Interviewer: The site on this DUF3572 domain-containing protein from an unclassified Loktanella mixes greasy helical surface with acidic side chains and a tryptophan-bearing tail. How does a nanobody accommodate all three?

The target is: MTPEYAEIIALQALAHVVADQDLSAAFMGPNGLSAGDMRAGATDPAFLAALLEFLCQRDDWVMAFCDAHGHAYEVPMQARYSLPGNEEVSWT

The starting nanobody is: EVQLVESGGGLVQAGESLRLSCAASGSSGVVNAMGWYRQPPGKQREGVAAIALLNKTEYAESVKGRFAISKANAKNTVYLQMNSLRPEDTAVYYCKVQVSKRFYWGQGTQVTVSS

The two are predicted to dock like this:
């Protein structure tokens, strides 16, 4: 998919996670993220990539998101790897 | 805007331990990754360890099994536990933080390991 479409999918996933108290707690707590960080992350491709990767950790999370938005179940993973600047910077 | 406060350096003997800390403040964006680089005397700066979102860690091969990176939730603070220190670990250690696409460097802290 195009990077632009991948960003749309990622923003849908962000809204989905924010709207679900259990998902938002599972993402924000371990990462030390605030509500402000979730808003700032909407324009941060590395943050959006991490969010999609989080969602893809469980099949039931992926299926719930895709069923709610009319996407095939492979779409979130395809979006994760189609985001602009998605490659992680090697520090070592 | 982003300010980094490093601490924990010093002089130790080979085999001893040190713990570095780095606290980031003043970020207006998501802190995507935090970690350390080091610059040994007369050598180029090299990456040591990093921790990113989803608790993904990366270590230089020369420090695996001896160094451990960790993050304090809620504080944007990263720790580097340095065990079994060797004279070749002697360097200025720099905290590095990624906020969005930008990188910020600390002032550096000296670690000296004598034999």
């Amino acid at each position: 998919m195009t990077p632009e479409y991948a960003e749309i999918i990622a923003l849908q996933a962000l809204a989905h996670v924010v709207a679900d108290q259990d998902l938002s707690a599972a993402f924000m707590g371990p990462n030390g993220l605030s509500a402000g960080d979730m808003r700032a992350g909407a324009t941060d491709p590395a943050f959006l990539a991490a969010l999609l990767e989080f969602l893809c950790q469980r099949d039931d999370w992926v299926m719930a998101f895709c069923d709610a938005h009319g996407h095939a179940y492979e779409v979130p993973m395809q979006a994760r790897y189609s985001l602009p600047g998605n490659e992680e910077v090697s520090w070592t | 805007e982003v300010q980094l406060v490093e601490s924990g350096g010093g002089l130790v003997q080979a085999g001893e331990s040190l713990r570095l800390s780095c606290a980031a403040s003043g970020s207006s964006g998501v802190v995507n990754a935090m970690g350390w680089y080091r610059q040994p005397p007369g050598k180029q700066r090299e990456g040591v360890a990093a921790i990113a979102l989803l608790n993904k860690t990366e270590y230089a091969e020369s420090v695996k099994g001896r160094f451990a990176i960790s993050k304090a939730n809620a504080k944007n603070t990263v720790y580097l536990q340095m065990n079994s220190l060797r004279p070749e670990d002697t360097a200025v250690y720099y905290c590095k933080v990624q906020v969005s696409k930008r990188f910020y460097w600390g002032q550096g802290t000296q670690v000296t390991v004598s034999s």

Designer: At the outset, its CDR1 and CDR2 loops lie against the helices, while loop and framework residues gather around the tail. All structures and outcomes here are computed predictions, which real binding may not follow. Numbering runs sequentially along each chain, without an antibody scheme.

Interviewer: Take N32L, in CDR1, where the binder's Asn32 hydrogen-bonds to the target's Asp44.

Designer: Predicted affinity rises, making this variant the current lead. Leucine gives up the hydrogen bond and rests on the target's Ala46 and Phe47. Covering that nonpolar patch is probably worth more than a polar bond that water can replace.

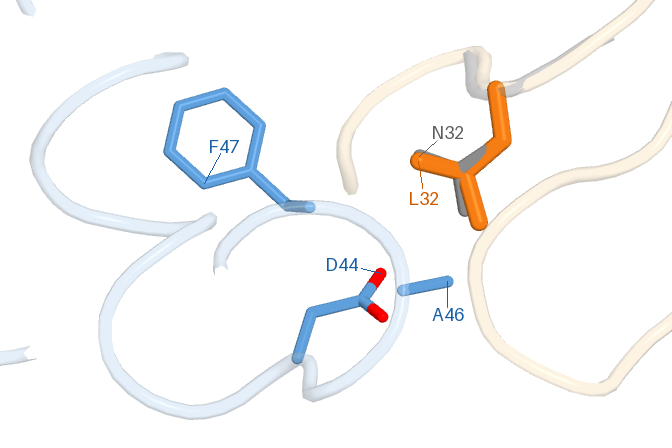
N32L is shown near Asp44, Ala46 and Phe47, with the old side chain gray, the new one orange and target residues blue. Dashes in these pictures mark polar contacts in a single prediction; only those that persist from model to model count as bonds in the text.

Interviewer: Next door, the binder's Ala33 lies against the target's Trp91. What does A33V do?

Designer: It is inferior to the current lead by the score. Valine finds no stable contact, and the binder's Glu58 loses a hydrogen bond to the target's Thr92. Branching so near the backbone may fit poorly beside the tryptophan.

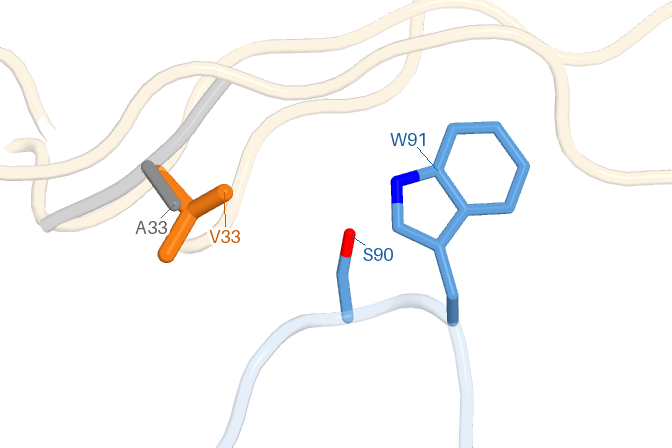
A33V is shown with the target's Ser90 and Trp91.

Interviewer: And L32F, replacing the leucine that covers the target's Ala46 and Phe47?

Designer: Predicted affinity falls sharply. The ring keeps Ala46 but misses Phe47, and the binder's Val30 comes away from the target's Ala40. A broad, flat side chain apparently cannot settle where leucine does.

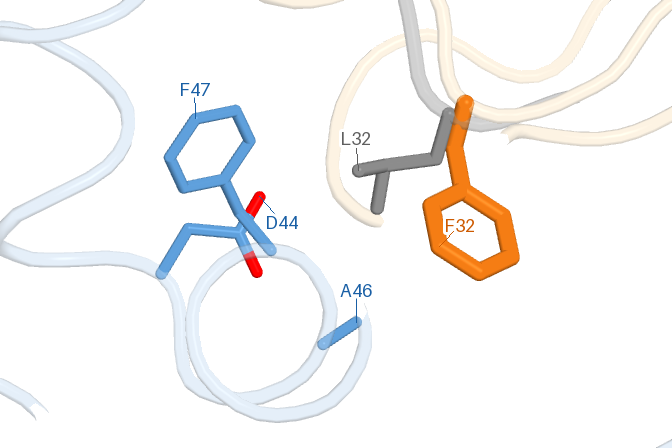
L32F is shown with the target's Asp44, Ala46 and Phe47.

Interviewer: In CDR2, the binder's Leu53 touches the target's Asn31 and Ala50. How does L53F fare?

Designer: By the score, it is far inferior. No reliable bound arrangement emerges, so there are no contacts to interpret, though crowding against the helices is plausible.

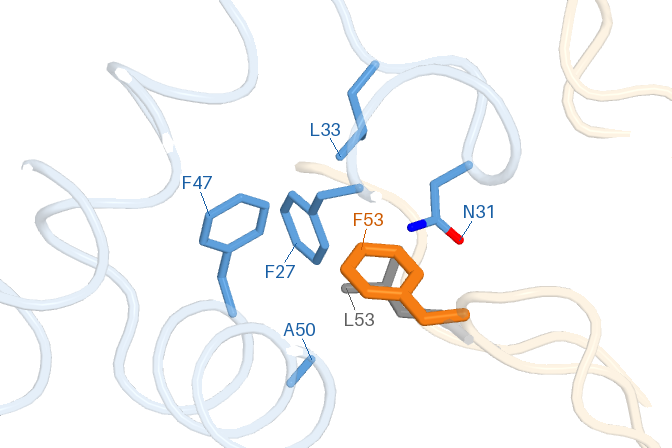
L53F is shown with the target's Phe27, Asn31, Leu33, Phe47 and Ala50.

Interviewer: G35I adds a side chain at the end of CDR1, where glycine only grazes the target's Trp91.

Designer: There is a large fall in predicted affinity. Isoleucine does reach Trp91, but the binder's Ala33 loses that ring, and its Glu58 loses hydrogen bonds to the Trp91 backbone and to Thr92. Glycine probably leaves room that the tail needs.

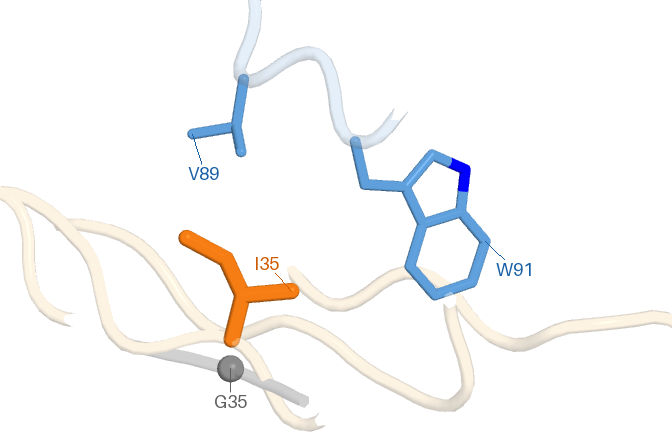
G35I is shown with the target's Val89 and Trp91.

Interviewer: What about A33P, at the alanine touching the target's Trp91?

Designer: That variant is far inferior by the score, and its placement on the target is uncertain. Proline restricts the backbone and removes an amide hydrogen, which could distort this part of CDR1.

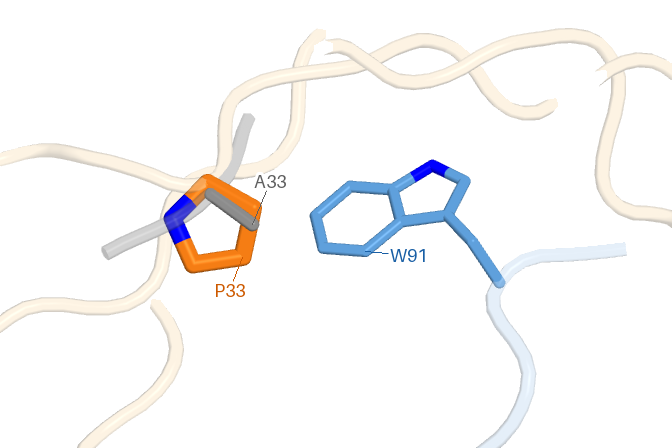
A33P is shown with the target's Trp91.

Interviewer: Over in CDR3, Ser100 hardly reaches the target's Asp44. What happens with S100R?

Designer: Predicted affinity rises, and the edit joins N32L in the current lead. Arginine lies against Asp44 and hydrogen-bonds to the target's Thr43 side chain and the backbone of Ala40 and Thr43. Its reach and multiple donors seem to suit this helix end, even though the binder's Glu58 loses a bond to the target's Thr92.

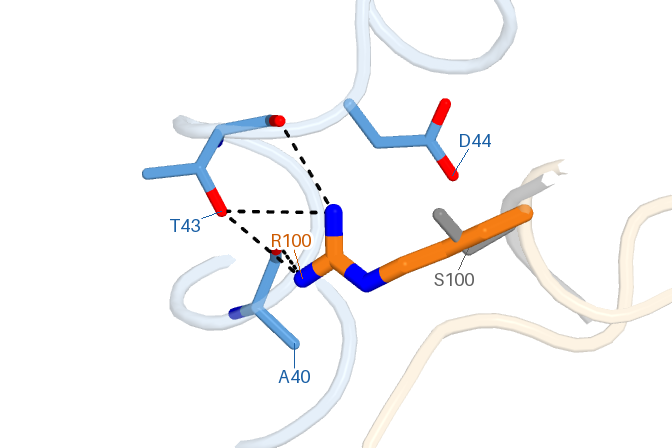
S100R is shown with the target's Ala40, Thr43 and Asp44.

Interviewer: R100G then removes the side chain engaging the target's Ala40, Thr43 and Asp44.

Designer: The result is inferior by the score, so arginine stays. Glycine makes none of those hydrogen bonds and merely brushes Asp44. With serine also trailing, the benefit likely comes from arginine's long reach.

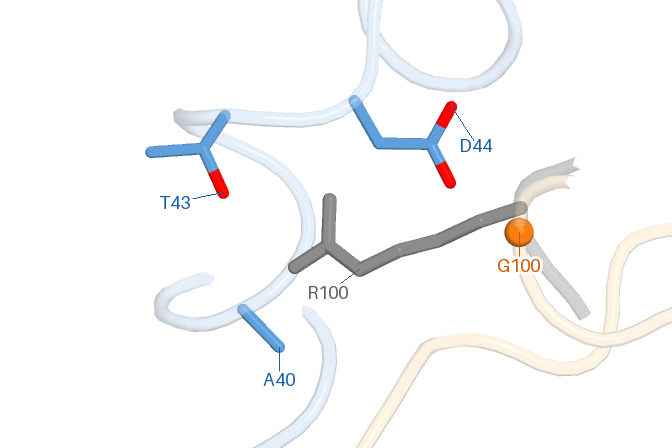
R100G is shown with the target's Ala40, Thr43 and Asp44.

Interviewer: How about A33K, trading alanine's contact with the target's Trp91 for a long, charged side chain?

Designer: It is superior by the score and is carried into the current lead. Lysine keeps Trp91 and adds a hydrogen bond to the backbone of the target's Val89. The binder's Glu58 also regains its bond to the target's Thr92 and nestles against Ser90 and Thr92. Unlike valine or proline, a slender, flexible chain can presumably run alongside the ring and offer a donor beyond it.

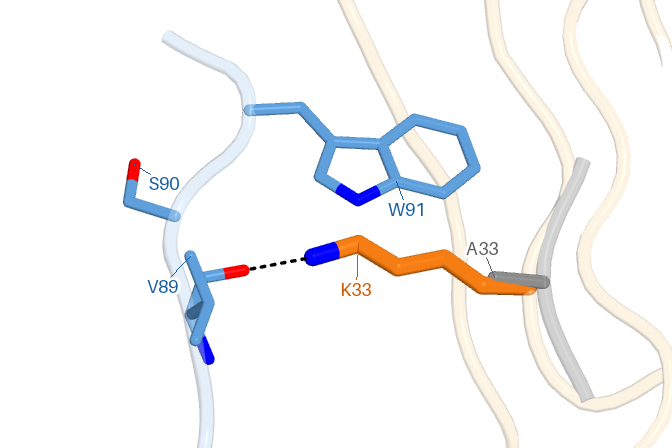
A33K is shown with the target's Val89, Ser90 and Trp91.

Interviewer: K33W puts an aromatic ring in place of that lysine, which holds the target's Val89 backbone and Trp91.

Designer: Predicted affinity falls steeply. The new tryptophan touches Val89 but loses both the hydrogen bond and Trp91. The binder's Ala50 also leaves Trp91, and its Glu58 loses a bond to the target's Ser90, suggesting that the bulk displaces the tail.

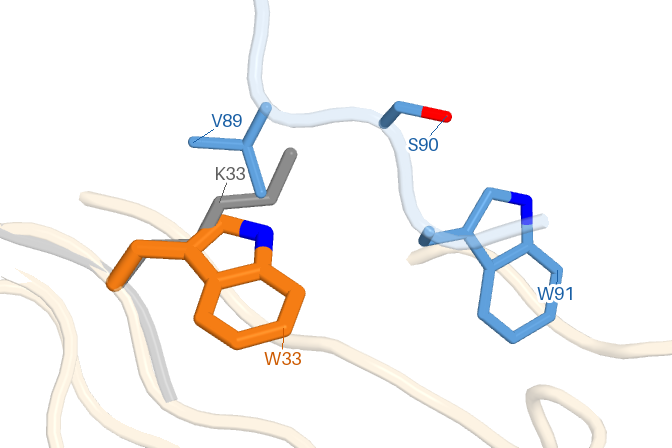
K33W is shown with the target's Val89, Ser90 and Trp91.

Interviewer: In CDR2, Glu58 hydrogen-bonds to the target's Ser90 and Thr92 and to the backbone of Trp91 and Thr92. What does E58T give?

Designer: A variant inferior by the score. Threonine only skims Trp91, and the salt bridge from the binder's Lys56 to the target's Glu88 disappears. The binder's Trp36 gains a backbone bond to Trp91, but that seems a poor exchange for a carboxylate long enough to secure several tail residues.

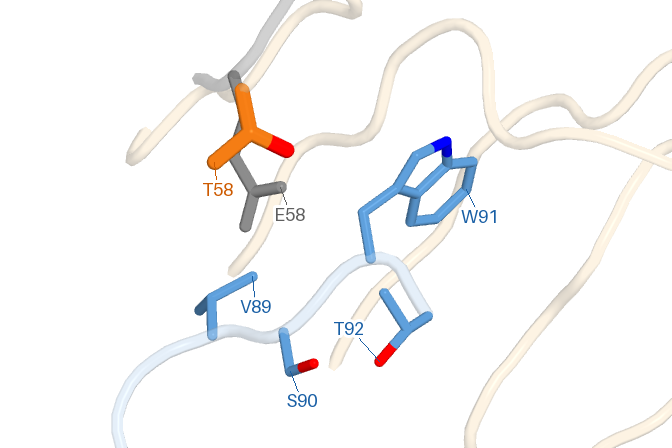
E58T is shown with the target's Val89, Ser90, Trp91 and Thr92.

Interviewer: The binder's Leu54 sits against the target's Phe27, Ala50, Glu53 and Phe54, with a backbone hydrogen bond to Asn31. And L54G?

Designer: Predicted affinity falls a long way. Glycine has only glancing contact with the target's Asn31, Phe54 and Gln57, and the bridge to Glu88 is lost. Leucine probably acts as a hydrophobic anchor between the helices, and removing it leaves a gap.

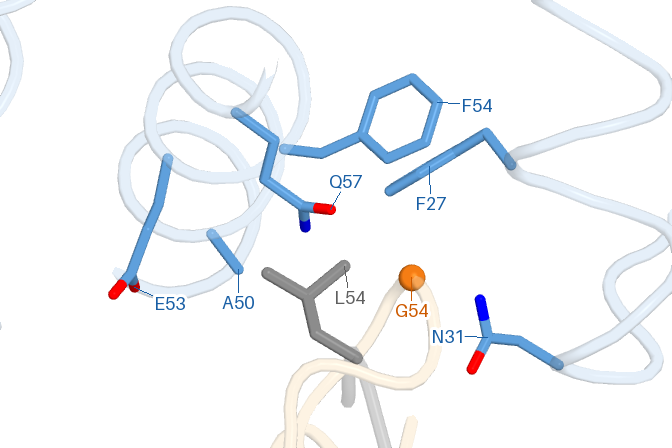
L54G is shown with the target's Phe27, Asn31, Ala50, Glu53, Phe54 and Gln57.

Interviewer: What of V97L, in CDR3, where valine scarcely meets the target's Trp91?

Designer: Predicted affinity is about the same, and the current lead keeps valine. Leucine is just as marginal to Trp91, so the extra carbon seems to add no useful contact.

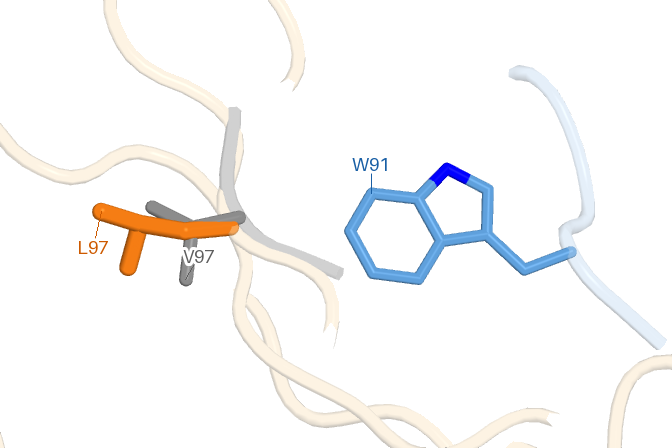
V97L is shown with the target's Trp91.

Interviewer: Y59R introduces a charge in CDR2, where tyrosine is at the fringe of the target's Thr92.

Designer: The two are roughly level by the score, so tyrosine remains. Arginine hardly touches Thr92 either, and its charge appears to find no partner.

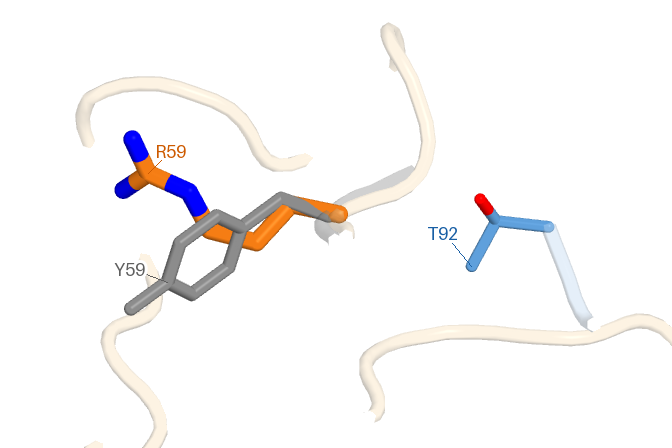
Y59R is shown with the target's Thr92.

Interviewer: Consider L53F on the current lead, whose Leu53 now contacts the target's Asn31, Phe47 and Ala50.

Designer: Again it is far inferior by the score. This time the ring keeps those partners and adds the target's Phe27 and Leu33. However, the binder's Val30 loses the target's Ala40, and framework Lys71 loses its hydrogen bond to the target's Asn31 backbone. The ring may gain its contacts by pushing its neighbors out of place.

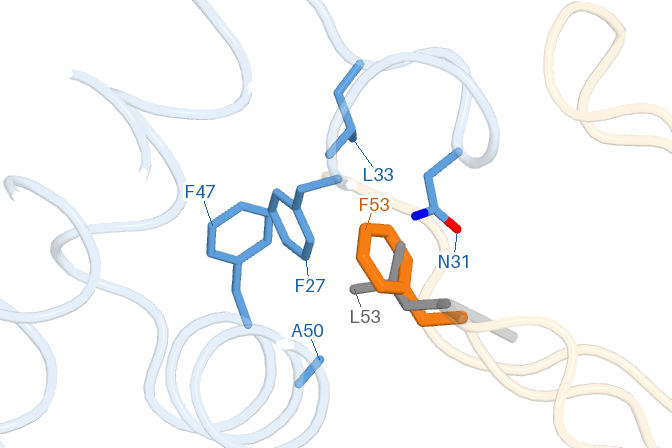
L53F is shown with the target's Phe27, Asn31, Leu33, Phe47 and Ala50.

Interviewer: And L53I, putting an isomer against the same Asn31, Phe47 and Ala50 of the target?

Designer: Predicted affinity holds roughly steady, and leucine is retained. Isoleucine keeps all three contacts, although Val30 again leaves the target's Ala40, so that loss alone is unlikely to explain phenylalanine's result. Size seems to matter more here than branching.

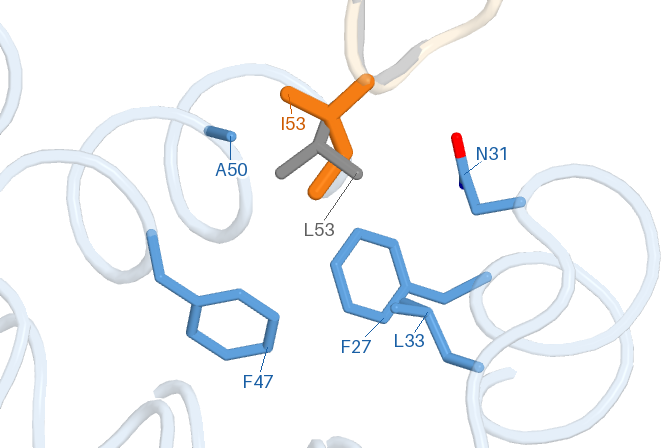
L53I is shown with the target's Phe27, Asn31, Leu33, Phe47 and Ala50.

Interviewer: Y59L swaps the tyrosine at the edge of the target's Thr92 for an aliphatic residue.

Designer: It is comparable by the score and is not adopted. Leucine remains peripheral to Thr92, and the binder's Leu53 loses the target's Phe47 at no evident cost. With aromatic, charged and aliphatic residues faring alike, position 59 probably contributes little.

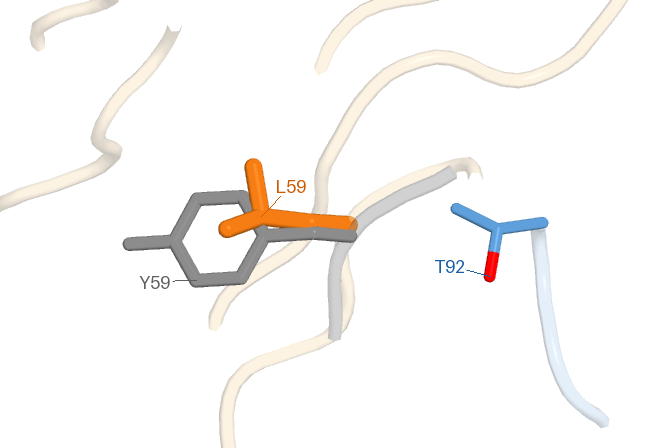
Y59L is shown with the target's Thr92.

Interviewer: Which design is best overall?

Designer: The one carrying N32L, A33K and S100R. It is far superior to the start by the score, with a confidently predicted interface.

Its sequence is: EVQLVESGGGLVQAGESLRLSCAASGSSGVVLKMGWYRQPPGKQREGVAAIALLNKTEYAESVKGRFAISKANAKNTVYLQMNSLRPEDTAVYYCKVQVRKRFYWGQGTQVTVSS

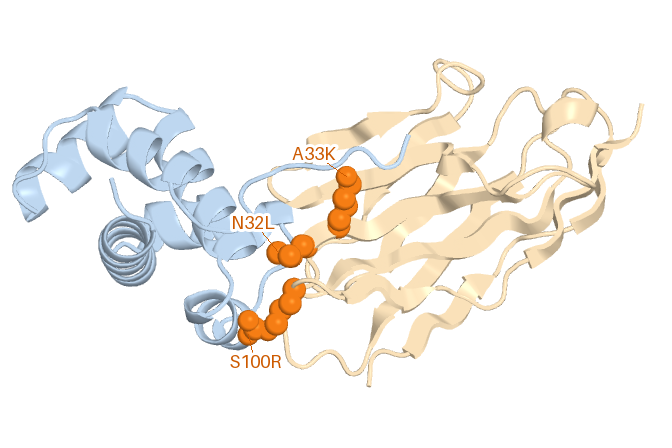
The whole final complex is shown with the target pale blue, the binder pale orange and side chains that differ from the start as orange spheres.

Interviewer: So what does this target want from a binder?

Designer: On the helices, the predictions favor medium-sized aliphatic side chains: leucine at binder position 32, leucine or isoleucine at 53, and leucine at 54. They also favor arginine at 100, hydrogen-bonding to the target's Ala40 and Thr43.

Along the tail, they favor a slender lysine at 33, glutamate at 58 to hold the target's Ser90 through Thr92, and glycine at 35 to leave space for Trp91. Binder positions 59 and 97 tolerate the edits tried.

They argue against aromatic bulk at 32, 33 or 53, valine or proline at 33, isoleucine at 35, and shortening the side chains at 54, 58 or 100. A new contact appears most useful when it leaves the surrounding fit intact.